# Designing a minibinder for an Activator of Hsp90 ATPase homologue domain

Our target is the Activator of Hsp90 ATPase homologue 1/2-like C-terminal domain-containing protein from Candidatus Heimdallarchaeota archaeon LC_3.

Target sequence: MYEMIQEITIESNINNVYDALVEEEQLTQWWTHSVKTKPVIGSTSEFGFYGGQVVFKMTVIDLKKPKSVQWECVGGLPEWVDTKLSFTLKEHENRTVLRFKHLNWKSTENLFGMVNHSWALYLKSLKDFIETGTGAPNTT

Starting binder sequence: QFSKYEYMFQEMLKFFSKEAFKYGISHGEMNKFIEKINVKDFKDADEVKEYLRKEIKKEFKKKQ

Folding the sequences together gives this model.
Amino acid sequence: MYEMIQEITIESNINNVYDALVEEEQLTQWWTHSVKTKPVIGSTSEFGFYGGQVVFKMTVIDLKKPKSVQWECVGGLPEWVDTKLSFTLKEHENRTVLRFKHLNWKSTENLFGMVNHSWALYLKSLKDFIETGTGAPNTT
Amino acid sequence: QFSKYEYMFQEMLKFFSKEAFKYGISHGEMNKFIEKINVKDFKDADEVKEYLRKEIKKEFKKKQ
């Protein structure tokens, strides 16, 4: 099994970063405009792309406020199913280090590289949203 | 199990990624192109791939 890993530093306190990861309205401002989610373990969130042609269905498997949020993909693109998203946070003074993982991939040969690059863009979007109020979410 | 359309969309993305390398298409260019495609307009994954092959050559011409 393979994983992609990224770390970013966000100039904000850990609670602001955590809220941006779990609150539906905030997710629409950095990741995608098409979001249905509740911060409840066992609930299924939906994240839509490409005019609804791809809807990732993600079960919330961890909510350890303010340090950890995880989802497991249970629907959407076949290669994504059974993969997990992991956001872990650590506060250092007035900034937060976010470690992102997209883990449990069966192959690096197909969508992995494209998805890895997309995550770099969306994590930048998250940082920009928290620090400036303006992200770059998917709008379709 | 996955719907026919989820499978078709994934096969399209896999194919386009290979063609992007061949023709020097950026990630952003690929996404903008893909956003204009509705897989329900096609019979199967092979038909989508053939359509893409033709449109990529037309839109993203490469020097020989």
């Amino acid at each position: 099994m393979y994983e992609m890993i990224q770390e970013i530093t966000i100039e904000s306190n850990i609670n602001n970063v955590y809220d941006a990861l779990v609150e539906e309205e905030q997710l629409t401002q950095w990741w995608t405009h098409s979001v249905k989610t509740k911060p409840v373990i066992g609930s299924t969130s939906e994240f839509g792309f490409y005019g609804g042609q791809v809807v990732f269905k993600m079960t919330v498997i961890d909510l350890k406020k303010p340090k950890s949020v995880q989802w497991e993909c249970v629907g959407g693109l076949p290669e994504w199913v059974d993969t997990k998203l992991s956001f872990t946070l650590k506060e250092h003074e007035n900034r937060t280090v976010l470690r992102f993982k997209h883990l449990n991939w069966k192959s690096t040969e197909n969508l992995f590289g494209m998805v890895n690059h997309s995550w770099a863009l969306y994590l930048k979007s998250l940082k920009d949203f928290i620090e400036t109020g303006t992200g770059a979410p998917n709008t379709t | 199990q996955f719907s026919k359309y989820e499978y078709m969309f994934q096969e399209m993305l896999k194919f386009f990624s290979k063609e992007a390398f061949k023709y020097g298409i950026s990630h952003g260019e690929m996404n903008k192109f893909i956003e204009k495609i509705n897989v329900k307009d096609f019979k199967d994954a092979d038909e989508v791939k053939e359509y893409l092959r033709k449109e990529i050559k037309k839109e993203f011409k490469k020097k020989q």

Every structure and binding effect here is a computed estimate, and only experiments could confirm it.

## Round 1

We begin with Q1N/E6L/K36A in the binder, and predicted binding is unchanged. On our first helix, E6 rests against target G76, and leucine reaches target V54 as well, a natural hydrophobic partner. However, binder E35 loses touch with target Y50, and positions 1 and 36 make no lasting contact before or after. The starting design remains our reference.

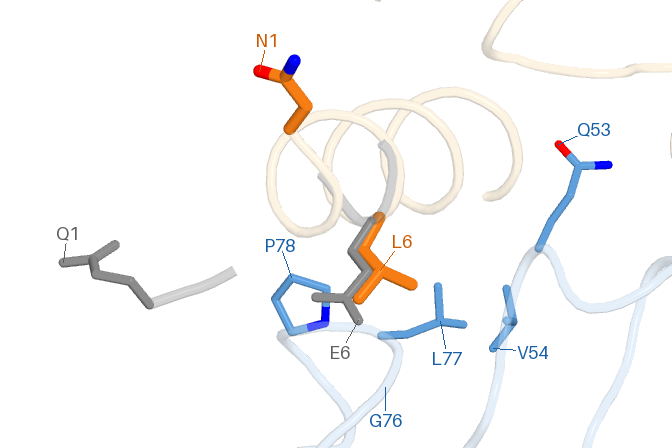
E6L and Q1N with target Q53, V54, G76, L77 and P78, showing old side chains in gray, new ones in orange and target residues in blue. Throughout, dashed lines are the polar contacts of just the one model drawn; some don't hold up in repeat predictions, and the text doesn't count them.

## Round 2

Next comes F9Y/L13A/E35R, which ranks far worse. In the reference, F9 sits among target Y50, Q53, V54 and L77, L13 meets target L111 and M114, and E35 lies against target Y50. The variant cannot be placed reliably, so we have no new contacts to inspect. Shrinking leucine to alanine plausibly removes hydrophobic support, though any of the mutations could contribute.

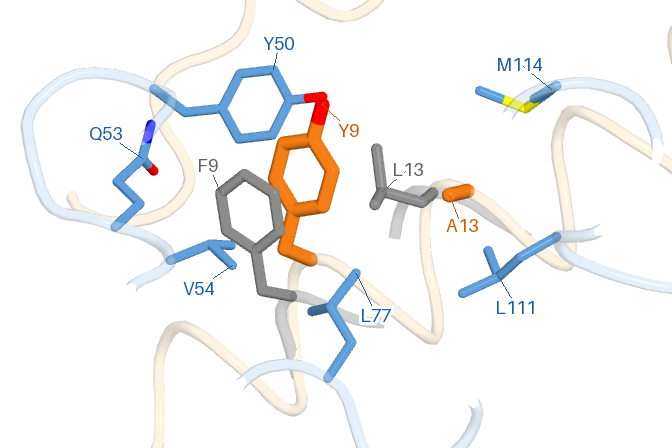
F9Y and L13A with target Y50, Q53, V54, L77, L111 and M114.

## Round 3

With Q1N/K14I/E35D, the modelled interface improves. Isoleucine on the first helix keeps lysine's partners, target N110 and L111, and its branched hydrocarbon may suit that leucine better. On the second helix, the shorter D35 only grazes target Y50 and T140, while N1 stays clear of the target. We carry all three mutations into the new reference.

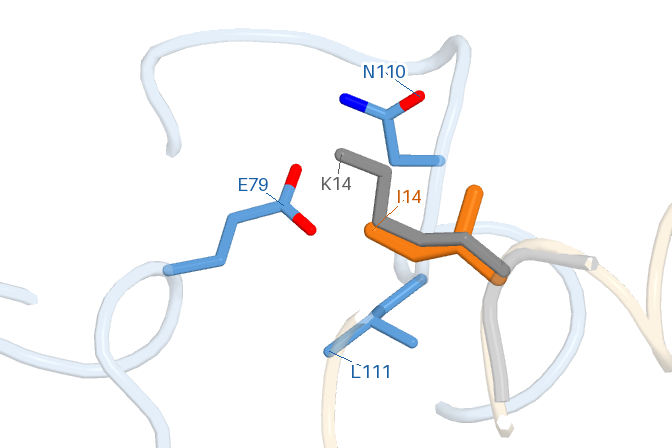
K14I with target E79, N110 and L111.

## Round 4

For F9Y/I14V/S17N, predicted affinity is lower. Y9 retains target Y50, Q53 and V54 but loses L77, perhaps because its hydroxyl fits poorly in this largely nonpolar spot. V14 keeps isoleucine's partners, and N17 settles against target M114, which serine only brushed. Position 9 is my main suspect, although it has not changed alone.

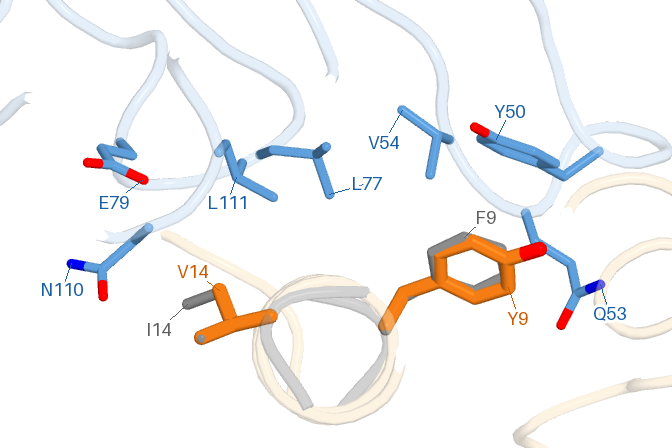
F9Y and I14V with target Y50, Q53, V54, L77, E79, N110 and L111.

## Round 5

H27Y/N31Y/I34V leaves predicted binding unchanged. Look at the exchange along our second helix. H27 lies against target H117, S118 and L121 and hydrogen-bonds to S118; Y27 gives up that bond and covers target G113, M114 and H117.

Meanwhile, position 31 trades its hydrogen bond with target Y50 for bonds to H117, S118 and the M114 backbone, and V34 stays against target Y50. Gains and losses may cancel, and we keep the reference.

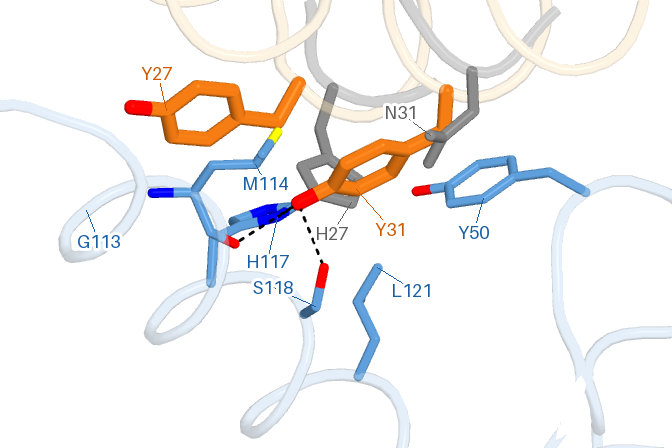
H27Y and N31Y with target Y50, G113, M114, H117, S118 and L121.

## Round 6

The modelled interface deteriorates with F2S/I14K/D35S. F2 covers target G76, P78 and V81, whereas serine holds none of them, and S35 loses aspartate's faint contacts. Lysine still reaches target N110 and L111, but binder L13 lets go of L111 and binder H27 of target S118. This fits a preference for a nonpolar residue at 14, without isolating it.

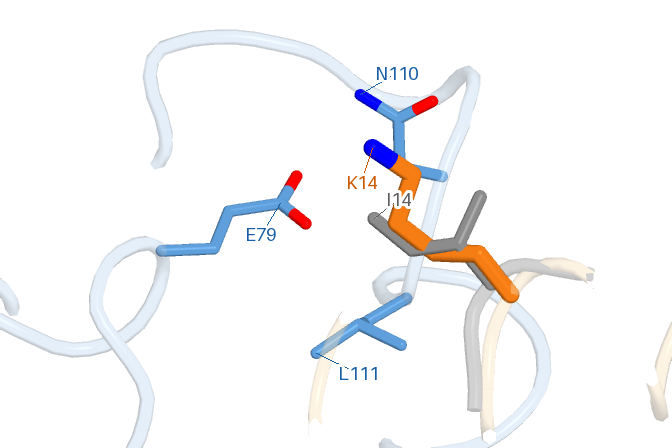
I14K with target E79, N110 and L111.

## Round 7

Now take F2S/F21E/D35A, which ranks about level with the reference and is not kept. This time S2 touches target P78 and hydrogen-bonds to the G76 backbone, while binder E6 gains a bond to the backbone of target V55. Neither E21 nor A35 engages the target. Losing F2 can evidently be tolerated, which adds suspicion to the lysine in round 6.

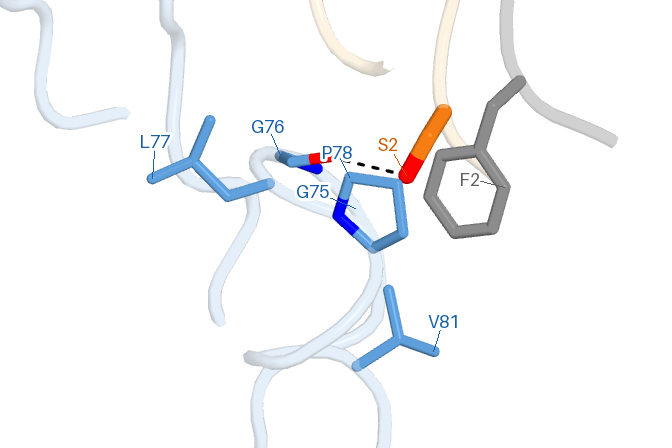
F2S with target G75, G76, L77, P78 and V81.

## Round 8

F9E/N31L/I37Q ranks far worse, and no dependable bound structure emerges. Glutamate would put a charge where F9 meets target V54 and L77, and leucine cannot reproduce N31's side-chain hydrogen bond to target Y50. Loop residue I37 bonds to target Q53 through its backbone, which glutamine could in principle preserve. The first two mutations therefore look likelier causes.

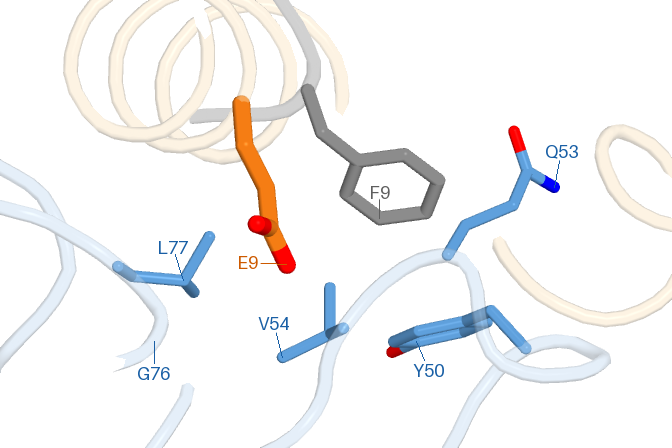
F9E laid onto the reference pose, with target Y50, Q53, V54, G76 and L77.

## Round 9

With F2S/I14V/S26T, predicted binding is unchanged, so the reference stands. S2 again bonds to the backbone of target G76, V14 keeps target N110 and L111, and loop position 26 stays out of contact. Valine seems an adequate substitute for isoleucine, which points toward F9Y or S17N as the trouble in round 4.

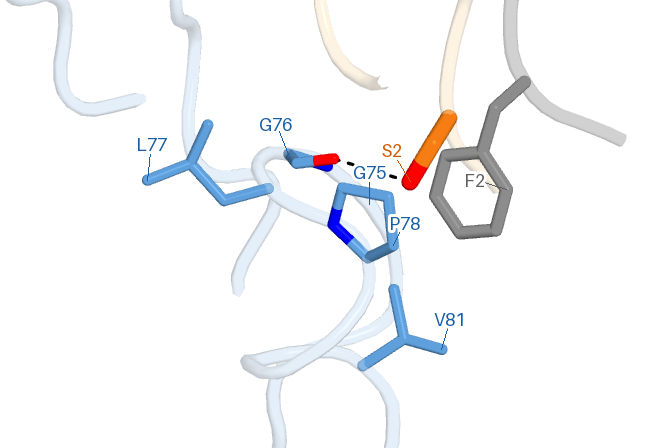
F2S with target G75, G76, L77, P78 and V81.

## Round 10

Predicted affinity is lower for E6Q/F9M/N38V. Q6 turns a glancing contact into a hydrogen bond with the backbone of target G76, and position 38 skims target Q53 as before. M9, like tyrosine earlier, loses target L77. Elsewhere, binder L13 loses target L111 and binder M30 loses target M114. A flexible methionine may fill this site less well than a flat phenyl ring.

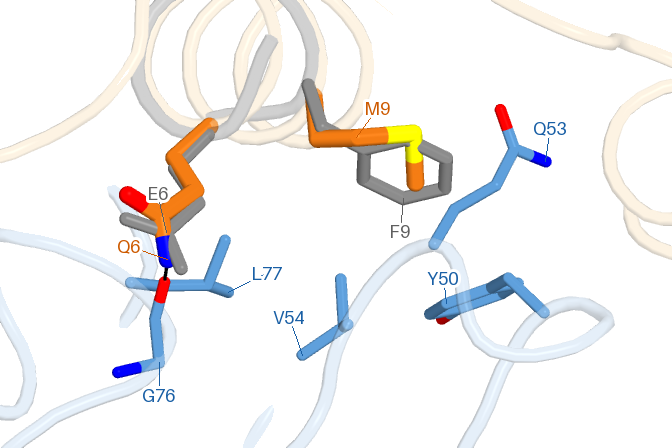
F9M and E6Q with target Y50, Q53, V54, G76 and L77.

## Round 11

E6I/L13K/I37M ranks far worse, with no trustworthy placement on the target. In the reference, E6 makes only light contacts and I37 binds through its backbone, but L13 lies between the nonpolar side chains of target L111 and M114. Burying a lysine's charge there is the most plausible problem.

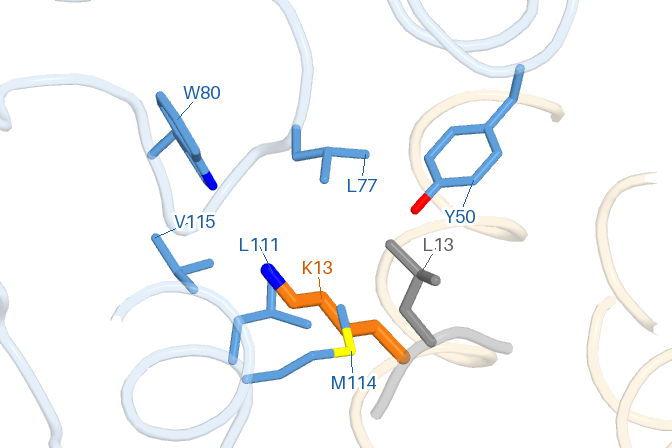
L13K laid onto the reference pose, with target Y50, L77, W80, L111, M114 and V115.

## Round 12

Moving to H27L/M30R/V39Q, we find the modelled interface deteriorates sharply. The binding geometry is unresolved, so we must reason from the old contacts. Leucine cannot supply H27's hydrogen bond to target S118, and arginine brings a charge to where M30 meets target M114. Loop residue V39 bonds to target Q53 through its backbone, making its side chain a less obvious cause.

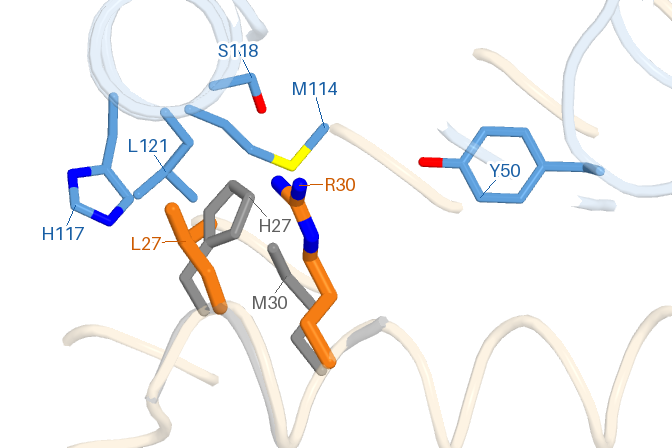
H27L and M30R laid onto the reference pose, with target Y50, M114, H117, S118 and L121.

## Round 13

F9M/L13Q/S17N reduces predicted binding. Once more M9 misses target L77. The polar Q13 keeps target M114 but exchanges L111 for Y50, and N17 remains as marginal as serine. Both target leucines lose a nonpolar partner, which offers a reasonable explanation.

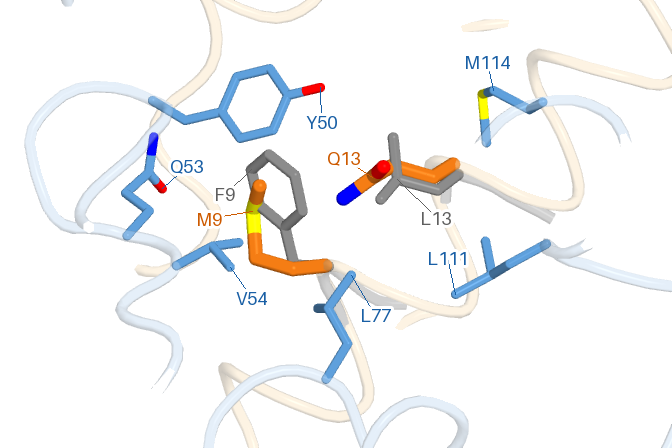
F9M and L13Q with target Y50, Q53, V54, L77, L111 and M114.

## Round 14

What about L13V/K18Y/H27Q? It ranks worse. V13 still touches target L111 and M114, while Y18 loses lysine's slight contact with target E109 and N110. Q27 preserves the hydrogen bond to target S118 and adds one to the M114 backbone, but gives up L121. Valine may fill its space less fully, though the contacts identify no clear cause.

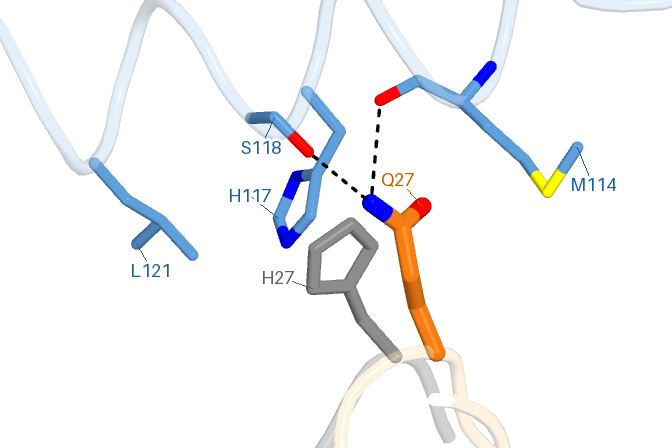
H27Q with target M114, H117, S118 and L121.

## Round 15

E6Y/L13M/I34L brings no real change in predicted affinity. Y6 spreads over target Q53, V54 and G76 and bonds to the V55 backbone. M13 keeps leucine's partners and adds target L77, and L34 stays against target Y50. These larger or similar-sized side chains are accommodated, but the extra contacts bring no net gain, and we keep the reference.

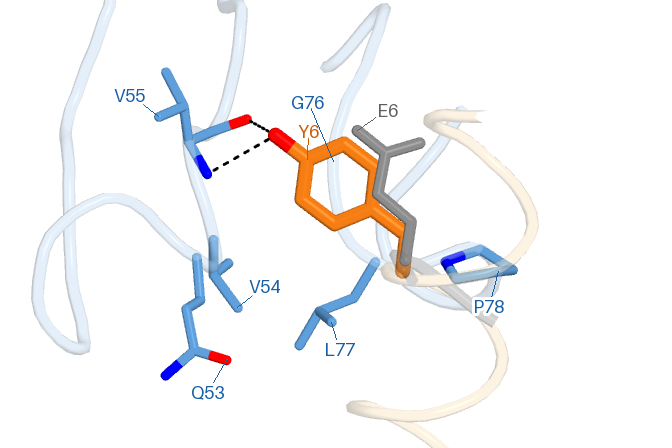
E6Y with target Q53, V54, V55, G76, L77 and P78.

## Round 16

With F2S/E6L/N31H, predicted binding is improved. S2 gives up phenylalanine's contacts, while L6 lies against target V54 and G76, where glutamate had only a slight hold. H31 preserves asparagine's hydrogen bond to target Y50 and adds ring contact with it.

Histidine is an appealing explanation, since F2S and E6L have each appeared in neutral variants, but the combination may matter. All three mutations enter the new reference.

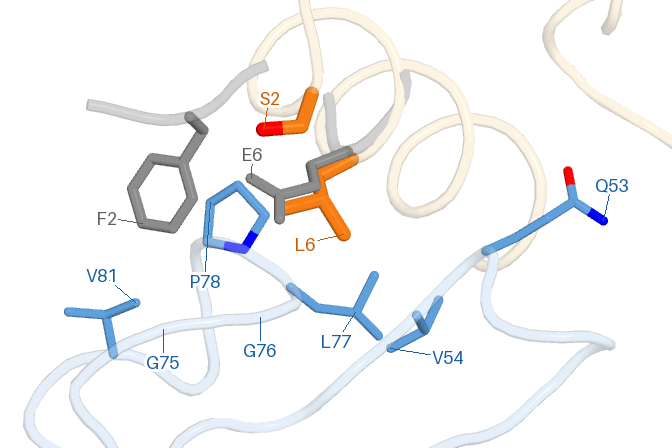
E6L and F2S with target Q53, V54, G75, G76, L77, P78 and V81.

## Round 17

Q10D/I14K/D35M ranks far worse. On our first helix, Q10 touches target P78, E79 and L111 and bonds to the E79 backbone. The shorter aspartate keeps only P78, and its charge may be unwelcome near E79.

K14 retains target N110 and L111. M35 touches target Y50 and T140 but loses the hydrogen bond that D35 makes to T140 in this reference. Binder L6, F9 and L13 also lose contacts, suggesting a wider disturbance.

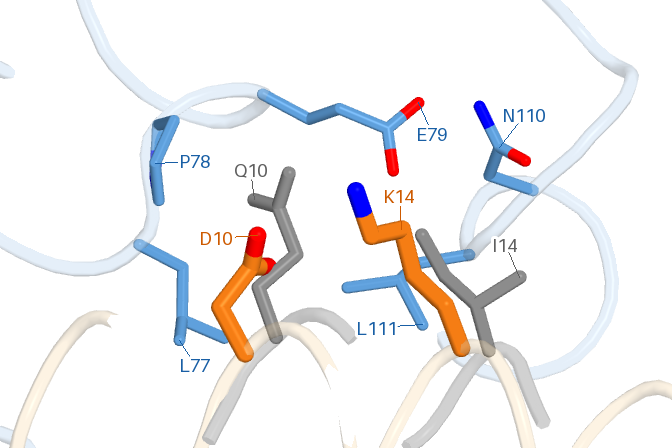
Q10D and I14K with target L77, P78, E79, N110 and L111.

## Round 18

For F21I/M30Q/I34F, predicted binding is unchanged, and the reference stays. Position 21 remains out of contact, Q30 only brushes target M114 where methionine rested against it, and F34 keeps target Y50. Binder D35 also loses its bond to target T140, and binder H31 its close packing with target Y50, so neither seems indispensable.

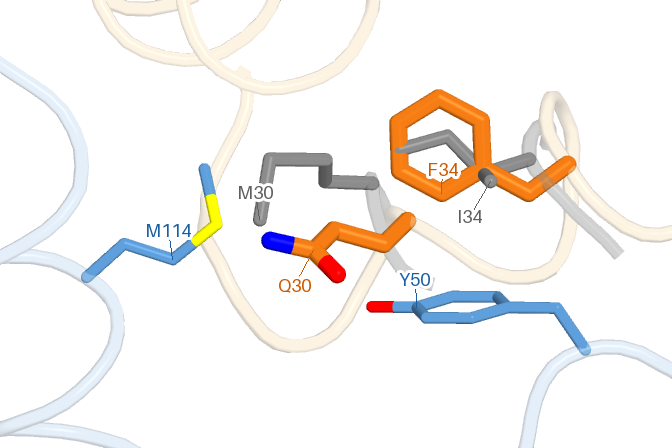
M30Q and I34F with target Y50 and M114.

## Round 19

L6F/F9N/L13F greatly reduces predicted binding, and the variant has no reliable bound arrangement. Asparagine replaces F9's broad nonpolar ring with a small amide. Phenylalanine adds bulk at 6, beside target V54 and G76, and at 13, beside target L111 and M114. Since tyrosine was tolerated at 6, I suspect the lost ring at 9 or crowding at 13.

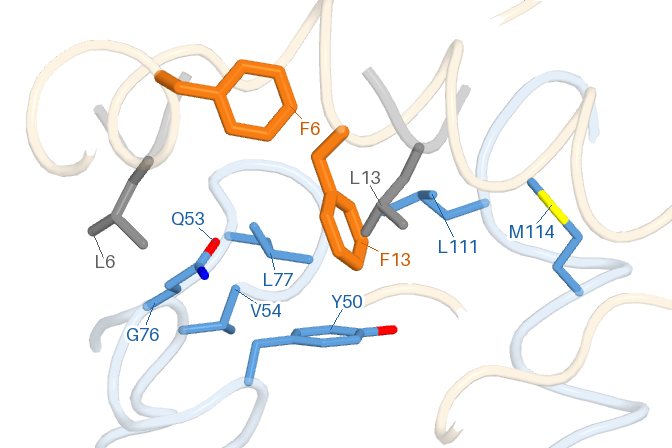
L13F and L6F with target Y50, Q53, V54, G76, L77, L111 and M114.

## What this target wants

The best design comes from round 16 and carries Q1N/F2S/E6L/K14I/N31H/E35D. It ranks better than the start, with a confidently modelled interface.

Final binder sequence: NSSKYLYMFQEMLIFFSKEAFKYGISHGEMHKFIDKINVKDFKDADEVKEYLRKEIKKEFKKKQ

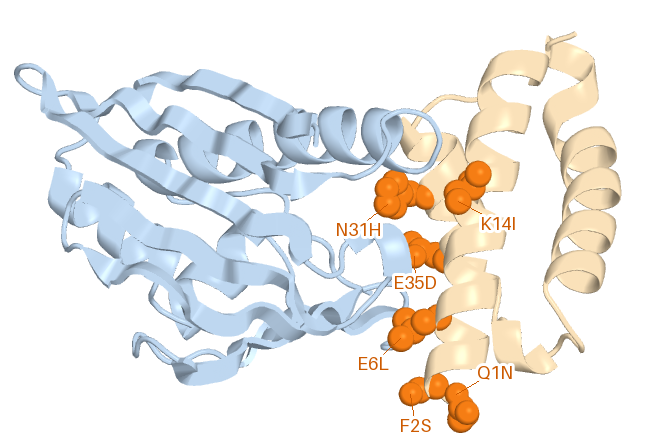
The final complex, with the target pale blue, the binder pale orange and side chains that differ from the start as orange spheres.

Remembering that mutations always came in groups, the predictions favor a nonpolar face on the binder's first helix. That means phenylalanine at 9 for target Y50, V54 and L77, leucine or methionine at 13 for target L111 and M114, and isoleucine or valine at 14. L6 suits target V54, and Q10 supplies a hydrogen bond to the target's E79 backbone.

On the second helix, they favor H27 bonding to target S118 and H31 bonding to target Y50, although tyrosines at both positions were tolerated together. Position 34 accepts various hydrophobic residues against target Y50, and position 30, beside target M114, accepts methionine or glutamine. In the following loop, the backbones of 37 and 39 hold target Q53.

The predictions argue against replacing F9, shortening Q10 to aspartate, putting small, polar or aromatic residues at 13, or placing positive charge at 13, 14 or 30. Above all, they favor preserving the close nonpolar fit around binder positions 9 and 13.